# Fitting a minibinder to the sheet edge of an archaeal TiaS protein

The edge of a β-sheet poses a double chemical problem: its backbone offers hydrogen bonds that demand precise alignment, while the side chains around it mix greasy rings with charged groups. The target here, an archaeal TiaS C-terminal zinc ribbon domain-containing protein, presents such a site to a 79-residue minibinder. All structures and binding changes described are computed, not measured.

Target sequence: MPEREFGSYAFAGEVTSDPYEIRGGHVFIEVSGIKCAAFEPTKKFRNVIRKLRKGDFVEVYGGYKKGVLNLEKIRIIKLNEAERRNPICDNCGRRMESMGRGKGFRCRKCGERKMYREIVRIERDLSPGFYEVPPSARRHLAMPLARLFRREVSEQEAFRSP

Starting binder: QVRYYIIISIKIKFKGKKFPIYFYIIYNKDDDDDEQLKIAKEIISKIMKHEFKKAGLKLSSSLLKSVYSKLKKKMKKLK

The predicted pose of the binder on its target:
Amino acid sequence: MPEREFGSYAFAGEVTSDPYEIRGGHVFIEVSGIKCAAFEPTKKFRNVIRKLRKGDFVEVYGGYKKGVLNLEKIRIIKLNEAERRNPICDNCGRRMESMGRGKGFRCRKCGERKMYREIVRIERDLSPGFYEVPPSARRHLAMPLARLFRREVSEQEAFRSP
Amino acid sequence: QVRYYIIISIKIKFKGKKFPIYFYIIYNKDDDDDEQLKIAKEIISKIMKHEFKKAGLKLSSSLLKSVYSKLKKKMKKLK
Repeated sequence: MPEREFGSYAFAGEVTSDPYEIRGGHVFIEVSGIKCAAFEPTKKFRNVIRKLRKGDFVEVYGGYKKGVLNLEKIRIIKLNEAERRNPICDNCGRRMESMGRGKGFRCRKCGERKMYREIVRIERDLSPGFYEVPPSARRHLAMPLARLFRREVSEQEAFRSP
Repeated sequence: QVRYYIIISIKIKFKGKKFPIYFYIIYNKDDDDDEQLKIAKEIISKIMKHEFKKAGLKLSSSLLKSVYSKLKKKMKKLK
């Protein structure tokens, strides 16, 4: 039976992998564990995907084939601005070394010890908003983003279980 | 040719927790409804598995079947 493309899909979720590239210039991320691909013909759109990080909250749009969402649009809803880093030595100002999983950190120079990574706020070279593939790469999602709605049935379609 | 869409927002309440799932199908009346439903079920199950794992909850097949039933009914209403 010939393979068929059955429309386009969108969903919101957490980015669950850092971006990775496969030969041919294709860029992949996972959103809620679902593999999403920005293929090489999407050109500069791939740069948006390359800038995503684990913990970003996004809404992805595209065709779905063989377990992969072929990205045509993405809405960046919230960027994760927290990063865990090895702590800084108070005496030396150097990044401390891990002593192994669960064993904390030490300064190689002076021997100071700390138990936990620090959480730092990072700036992102990316802004919330809508991003689309160039017109030459569009296939299914010609609908203007302003016509999309997602909450129309949410309270009435709620599902309960014991 | 005009294409229309299904917007499905499903809120799942399970063991006192709520799981909002935002999912969309760009519906084309020329498409195979059975194949679209199959793909939608696959995507929704992966999203639910991720959200339940994050919450430390086991996702039952009966809950999934109920969600699939709601999805199927929603798709029929748009014909």

The binder's second strand pairs with target Ser8, Ala10 and Ala12, and its first helix lies across target Tyr9, Phe11, Ile34 and Tyr64. Each design makes several swaps in the running best, initially this starting binder, so explanations involving any single swap are inferences.

## Design 1: D31A, Q36I, I47A

Suppose D31A, Q36I and I47A are introduced. What happens to binding?

Result: Predicted binding decreases, and the starting binder stays. In the binder's loop, Ala31 cannot keep aspartate's hydrogen bond to the backbone of target Gly7. In its first helix, Ala47 gives up packing against target Phe11 and Ile34. These losses probably outweigh the new contacts of binder Ile36 with target Phe6 and Tyr9.

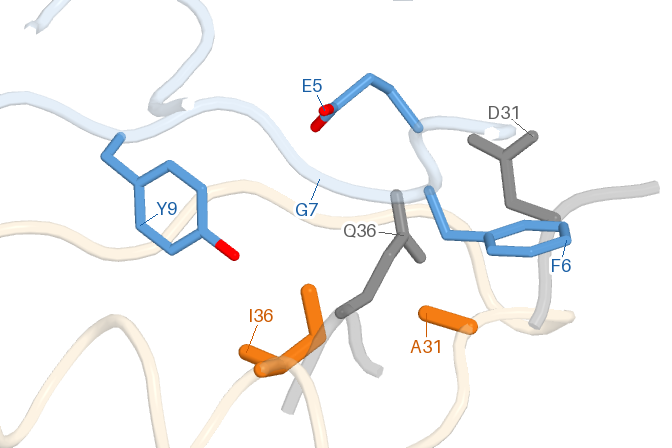
Q36I and D31A near target Phe6, Gly7 and Tyr9, with old side chains gray, new ones orange and target residues blue. Dashes in these pictures mark polar contacts in a single prediction; the discussion ignores those that don't recur across predictions.

## Design 2: I7L, I25N, S66W

How would you characterise the impact of these swaps on the bound state?

Result: The modelled bound state is destabilised, so the swaps are dropped. Binder Asn25 still meets target Tyr9, but a polar amide probably suits that ring less than isoleucine does. Binder residue 7 moves from target Phe149 to Glu152, and the new tryptophan reaches target Glu157 and Phe159 without rescuing the design.

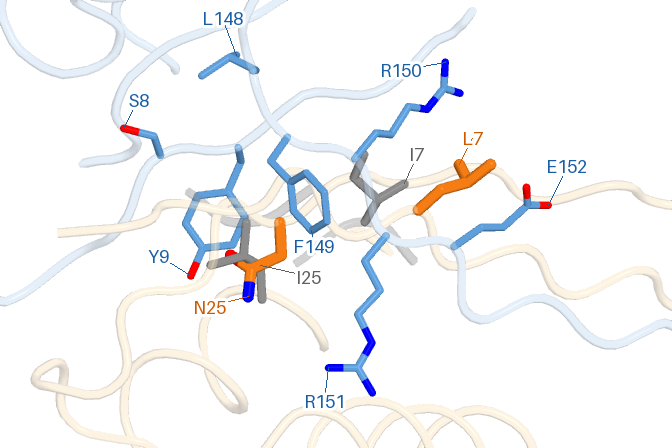
I7L and I25N near target Tyr9, Phe149 and Glu152.

## Design 3: I7L, Y24L, H50Y

Which tag fits this variant: better, worse or tie?

Result: A predicted tie, leaving the running best unchanged. Binder Leu24 keeps the backbone pairing with target Ala10 but lacks tyrosine's hydrogen bond to target Glu59. Binder Tyr50 retains histidine's contact with target Ser32, adding Thr16 and a hydrogen bond to Glu14. Binder Leu7 again meets target Glu152. Gains and losses may cancel.

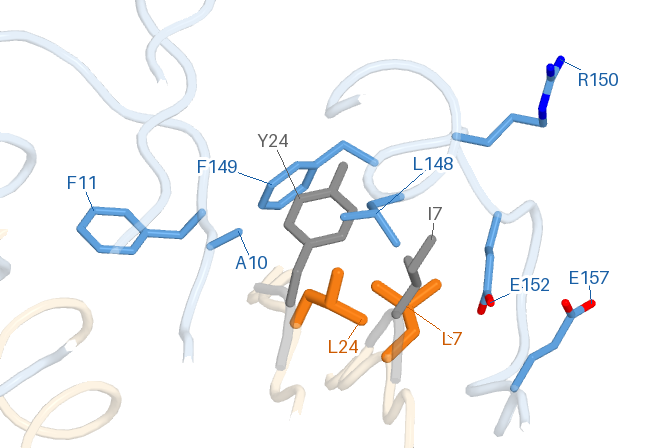
Y24L and I7L near target Ala10, Leu148, Phe149 and Glu152.

## Design 4: I25L, D31E, I39V

What verdict would you give these swaps for binding the target?

Result: Neutral; predicted binding is flat, and none is kept. Each swap preserves its side chain's character and partners. On the target, leucine still covers Tyr9, glutamate bonds to the Gly7 backbone, and valine rests against Tyr9 and Tyr64.

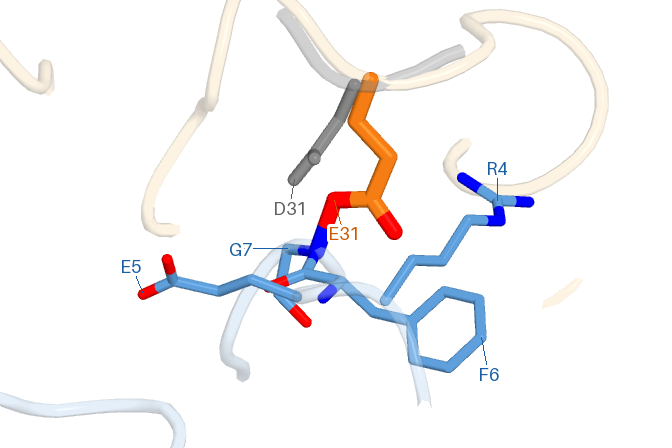
D31E beside target Phe6 and Gly7.

## Design 5: Y24F, K54E, L63E

What happens to binding when Y24F, K54E and L63E go in?

Result: Predicted binding falls sharply, and the swaps are discarded. No reliable bound arrangement emerges, so only the old contacts offer clues. Y24F removes the hydroxyl that bonded to target Glu59, while K54E turns the salt-bridge partner of target Glu14 into a like charge. Binder Leu63 had no lasting target contact, though a charge there might disturb the fold.

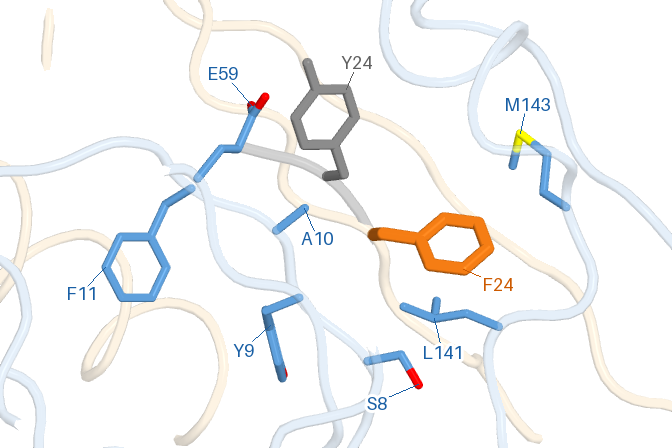
Y24F with target Ala10, Phe11 and Glu59.

## Design 6: F23L, I47L, H50Y

How does the bound state respond to F23L, I47L and H50Y?

Result: It is predicted to be stabilised, and this becomes the running best. Binder Tyr50 again reaches beyond target Ser32 to Thr16 and hydrogen-bonds to Glu14. Binder Leu47 preserves the packing with target Phe11 and Ile34, while F23L gives up contact with target Tyr9 as the binder shifts. The tyrosine's longer reach plausibly helps, but it also appeared in a tie, so it cannot take sole credit.

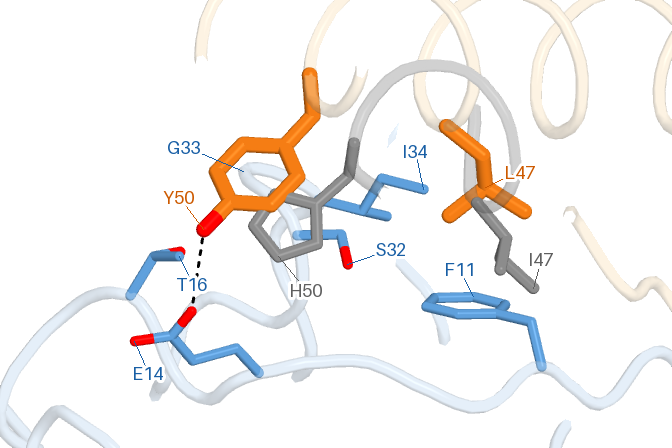
H50Y and I47L among target Phe11, Glu14, Thr16, Ser32 and Ile34.

## Design 7: Q1Y, Y24H, Y50L

Is this variant better, worse or tied?

Result: Far worse in predicted binding; design 6 stays. Binder Leu50 keeps only target Ser32, losing Glu14 and Thr16. Binder His24 still pairs with target Ala10 but no longer engages Glu59. Two hydrogen bonds to carboxylates thus vanish together, a likely cost. Binder residue 1 makes no lasting target contact in either form.

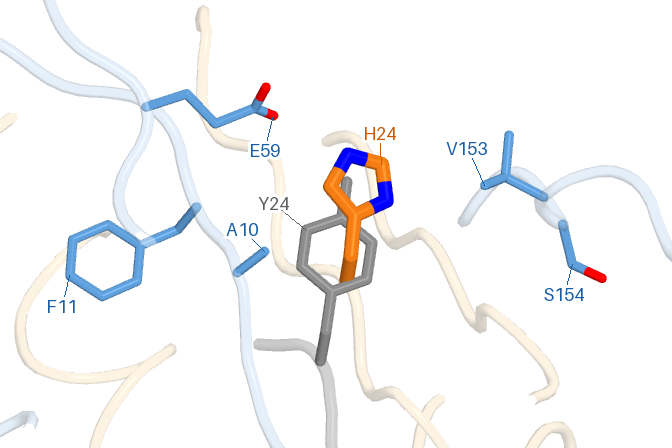
Y24H near target Ala10 and Glu59.

## Design 8: I6V, I39N, L47S

What is your verdict on I6V, I39N and L47S?

Result: Unfavourable; predicted binding goes down, and the swaps are dropped. Binder Asn39 remains against target Tyr9 and Tyr64, but the small serine at 47 loses target Phe11 and only grazes Ile34. Both put polar groups on a helix face that seems to need hydrocarbon. Binder residue 6 stays outside the interface.

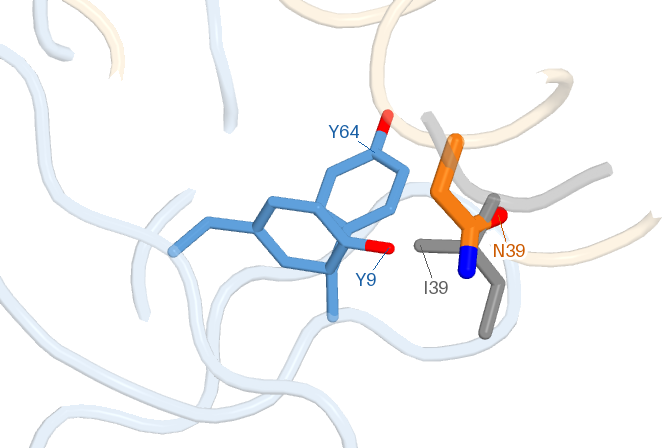
I39N beside target Tyr9 and Tyr64.

## Design 9: Y5V, L23M, I25V

If Y5V, L23M and I25V are made, what happens to binding?

Result: Predicted binding stays put, as does the running best. Binder residue 5 trades target Met143 for Leu148, and methionine, like the leucine it replaces, only brushes the target strand. Binder Val25 still covers target Tyr9, suggesting that a smaller aliphatic group suffices.

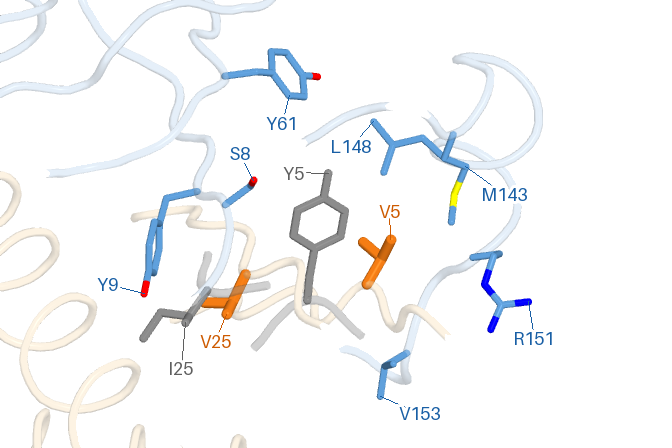
Y5V and I25V near target Tyr9, Met143 and Leu148.

## Design 10: D30H, L47F, K74M

What is the impact of these swaps on the bound state?

Result: The modelled complex is strongly destabilised, so design 6 remains. Binder Phe47 lies against target Ser32 instead of Phe11 and Ile34, as though the ring cannot fit where leucine did. Binder His30 has no stable target partner. Neither the contact of binder Met74 with target Glu155 nor new backbone bonds to target Glu157 and Phe159 compensate.

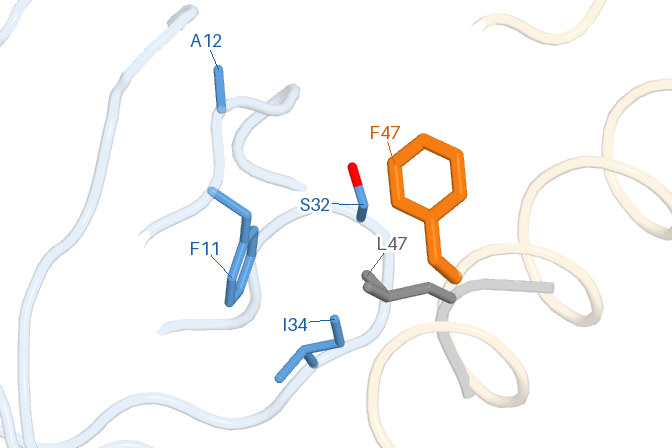
L47F near target Phe11, Ser32 and Ile34.

## Design 11: S9F, L23W, K54N

Better, worse or tie: where does this variant fall?

Result: Much worse by prediction, and it is not kept. Binder Phe9 gains target Gln156, the tryptophan only skims the target strand, and K54N removes an already faint contact with target Glu14. These local changes hardly explain the drop. The added bulk may displace the binder, whose Tyr24 loses its hold on target Glu59.

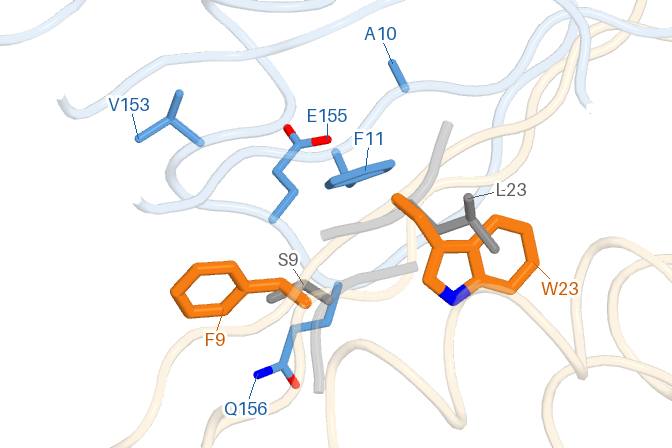
S9F and L23W near target Ala10, Phe11 and Gln156, with the old binder laid onto the new pose.

## Design 12: I6L, Y24L, I25P

How would you judge these swaps for binding the target?

Result: Unfavourable; computed binding declines, and design 6 stands. Binder Pro25 loses most contact with target Tyr9, and proline generally distorts strands. Binder Leu24 keeps target Ala10 but loses Glu59, while I6L sits outside the interface. Since Y24L appeared earlier in a tie, proline is the likelier cause.

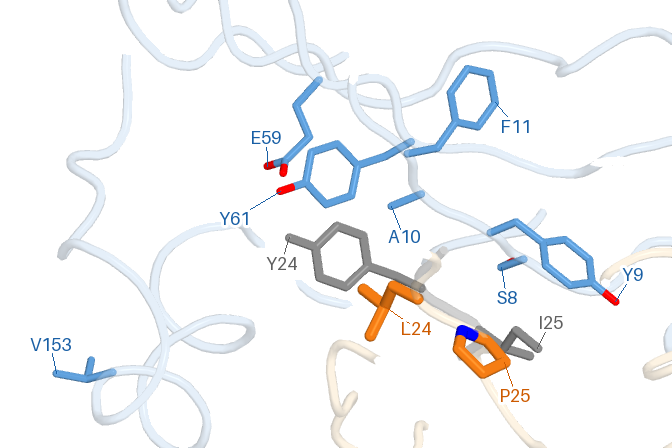
Y24L and I25P near target Tyr9, Ala10 and Glu59.

## Design 13: E42P, K46I, K74Y

Introduce E42P, K46I and K74Y. What does binding do?

Result: Predicted binding decreases greatly, and the swaps are dropped. Binder Glu42 and Lys46 both hydrogen-bonded to target Tyr64, and neither replacement side chain can. Proline may also bend the first helix, whose Ile43 loses target Phe11. Binder Tyr74 gains target Glu152 and Val153, apparently too little in return.

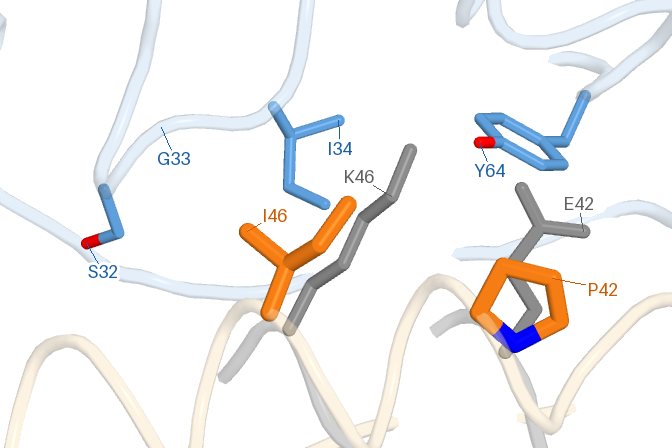
K46I and E42P near target Ile34 and Tyr64, with the old binder laid onto the new pose.

## Design 14: I25T, D31Q, Y50T

How would you describe the effect on the bound state?

Result: It is greatly destabilised in the prediction, leaving design 6 in place. Binder Thr50 bonds to the backbone of target Ser32 but falls short of Glu14 and Thr16. Binder Gln31 loses the bond to target Gly7, and binder Lys46 its bond to target Tyr64. Binder Thr25 adds a bond to the target Ser8 backbone but brings polarity beside Tyr9. New hydrogen bonds need not repay lost ones.

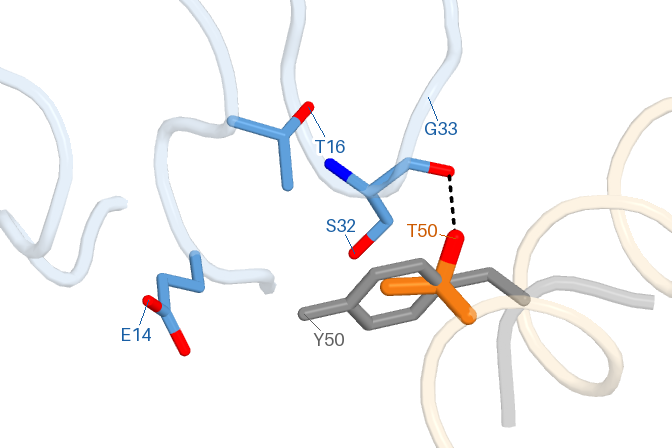
Y50T near target Glu14, Thr16 and Ser32.

## Design 15: K11Y, L23Y, I25L

Would you tag this variant better, worse or tie?

Result: A tie in predicted binding, so nothing carries forward. Both new tyrosines merely brush the target, replacing residues that had little or no contact. Binder Leu25 maintains the packing against target Tyr9. Large rings seem to add little without a surface to settle on.

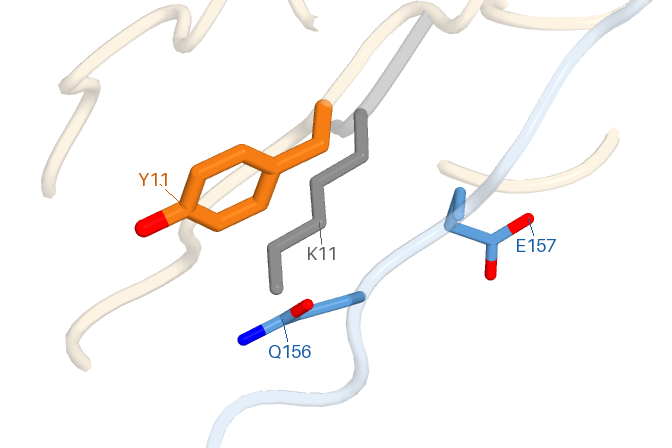
K11Y near target Gln156 and Glu157, with the old binder laid onto the new pose.

## Design 16: S9M, I43W, L47S

What verdict do S9M, I43W and L47S earn?

Result: Very unfavourable; predicted binding drops steeply, and the design is discarded. The binder cannot be placed with confidence. Its Ile43 had nestled among target Tyr9, Phe11 and Tyr64, where tryptophan may be too large, and L47S removes the hydrocarbon that covered target Phe11 and Ile34. Binder Ser9 had no regular target partner.

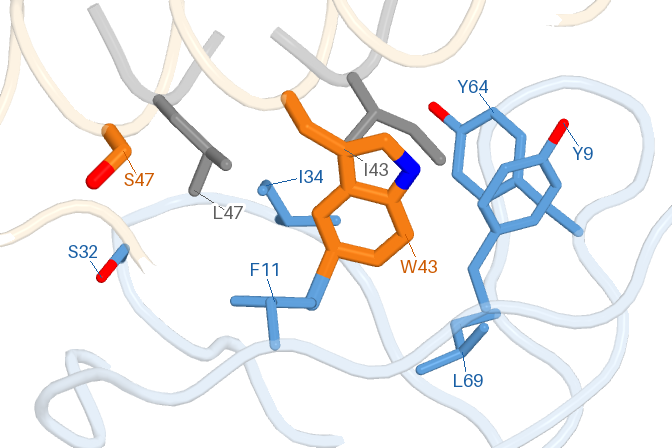
I43W and L47S with target Tyr9, Phe11, Ile34 and Tyr64.

## Design 17: I26Q, N28D, L78M

With I26Q, N28D and L78M in place, what happens to binding?

Result: Predicted binding holds about level, and design 6 stays. Binder Gln26 keeps the backbone pairing with target Ser8 but loses Leu141. Binder Asp28 forms a salt bridge with target Arg4, perhaps offset by binder Tyr24 leaving target Glu59. L78M lies outside the interface.

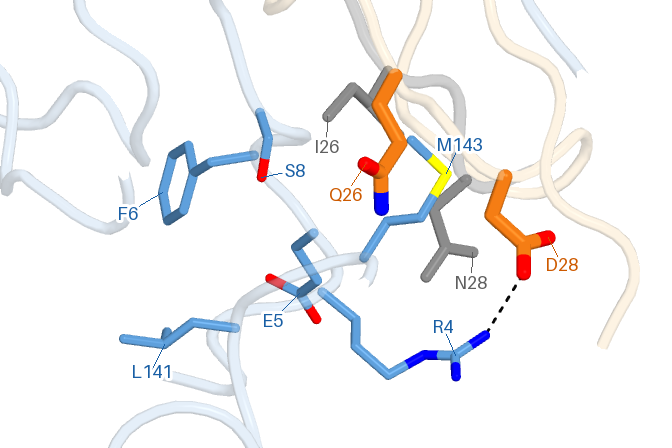
I26Q and N28D near target Arg4, Ser8 and Leu141.

## Design 18: Q36V, E51A, L71I

How do Q36V, E51A and L71I affect the bound state?

Result: The modelled bound state is stabilised, giving a new running best. Binder residue 36 exchanges its contacts with target Tyr9 for nonpolar packing against Phe6. As the binder shifts, its Leu23 meets target Phe11 and its Ile7 meets target Phe159, although its Tyr24 releases target Glu59. Better coverage of aromatic rings may explain the gain. The other two swaps make no lasting target contact but could act through the helices.

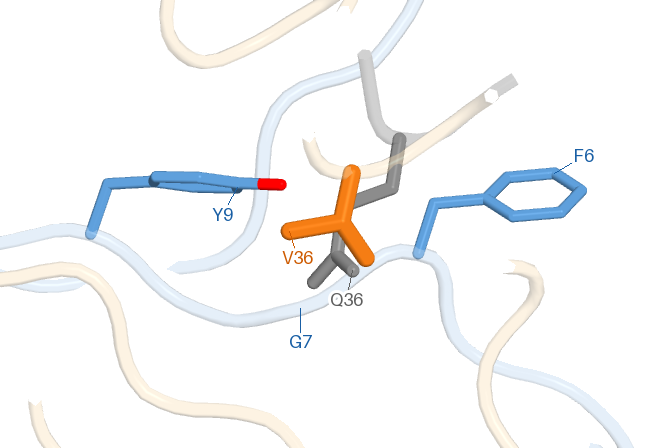
Q36V near target Phe6, Gly7 and Tyr9.

## What this target wants from a binder

Design 18 is the overall best, predicted to bind far better than the start, with a confidently modelled interface. It carries F23L, Q36V, I47L, H50Y, E51A and L71I.

Final binder: QVRYYIIISIKIKFKGKKFPIYLYIIYNKDDDDDEVLKIAKEIISKLMKYAFKKAGLKLSSSLLKSVYSKIKKKMKKLK

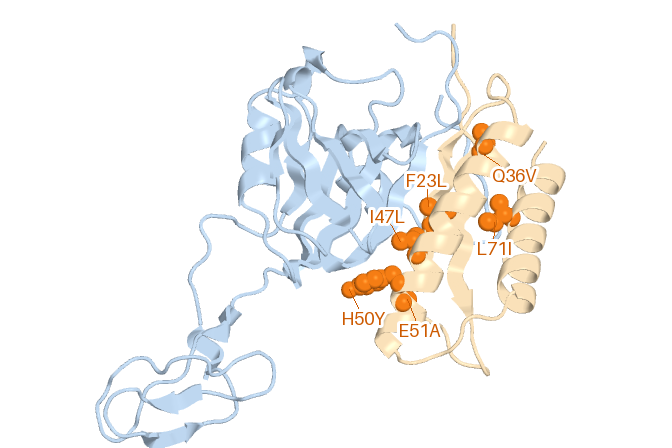
The final complex, with the target pale blue, the binder pale orange and side chains that differ from the start as orange spheres.

The predictions favour a regular strand whose residues 24 and 26 pair with the backbone of target Ala10 and Ser8. Between them, binder position 25 suits isoleucine, leucine or valine against target Tyr9. The bond from binder Tyr24 to target Glu59 appears dispensable: in the final model, binder Tyr22 supplies one instead.

On the binder's first helix, they favour medium aliphatic side chains at 39, 43 and 47, covering target Tyr9, Phe11, Ile34 and Tyr64, with valine at 36 beside target Phe6. Polar contacts border this patch: binder Glu42 and Lys46 bond to target Tyr64, and binder Tyr50 and Lys54 engage target Glu14.

Although no swap is tested alone, the predictions argue against proline in the contacting strand or helix, polar groups at binder 25 or 39, tryptophan at 43, tiny or aromatic residues at 47, and stripping target Glu14 or Tyr64 of their partners. Extra contacts with the target's C-terminal tail do not appear to repay damage to this core.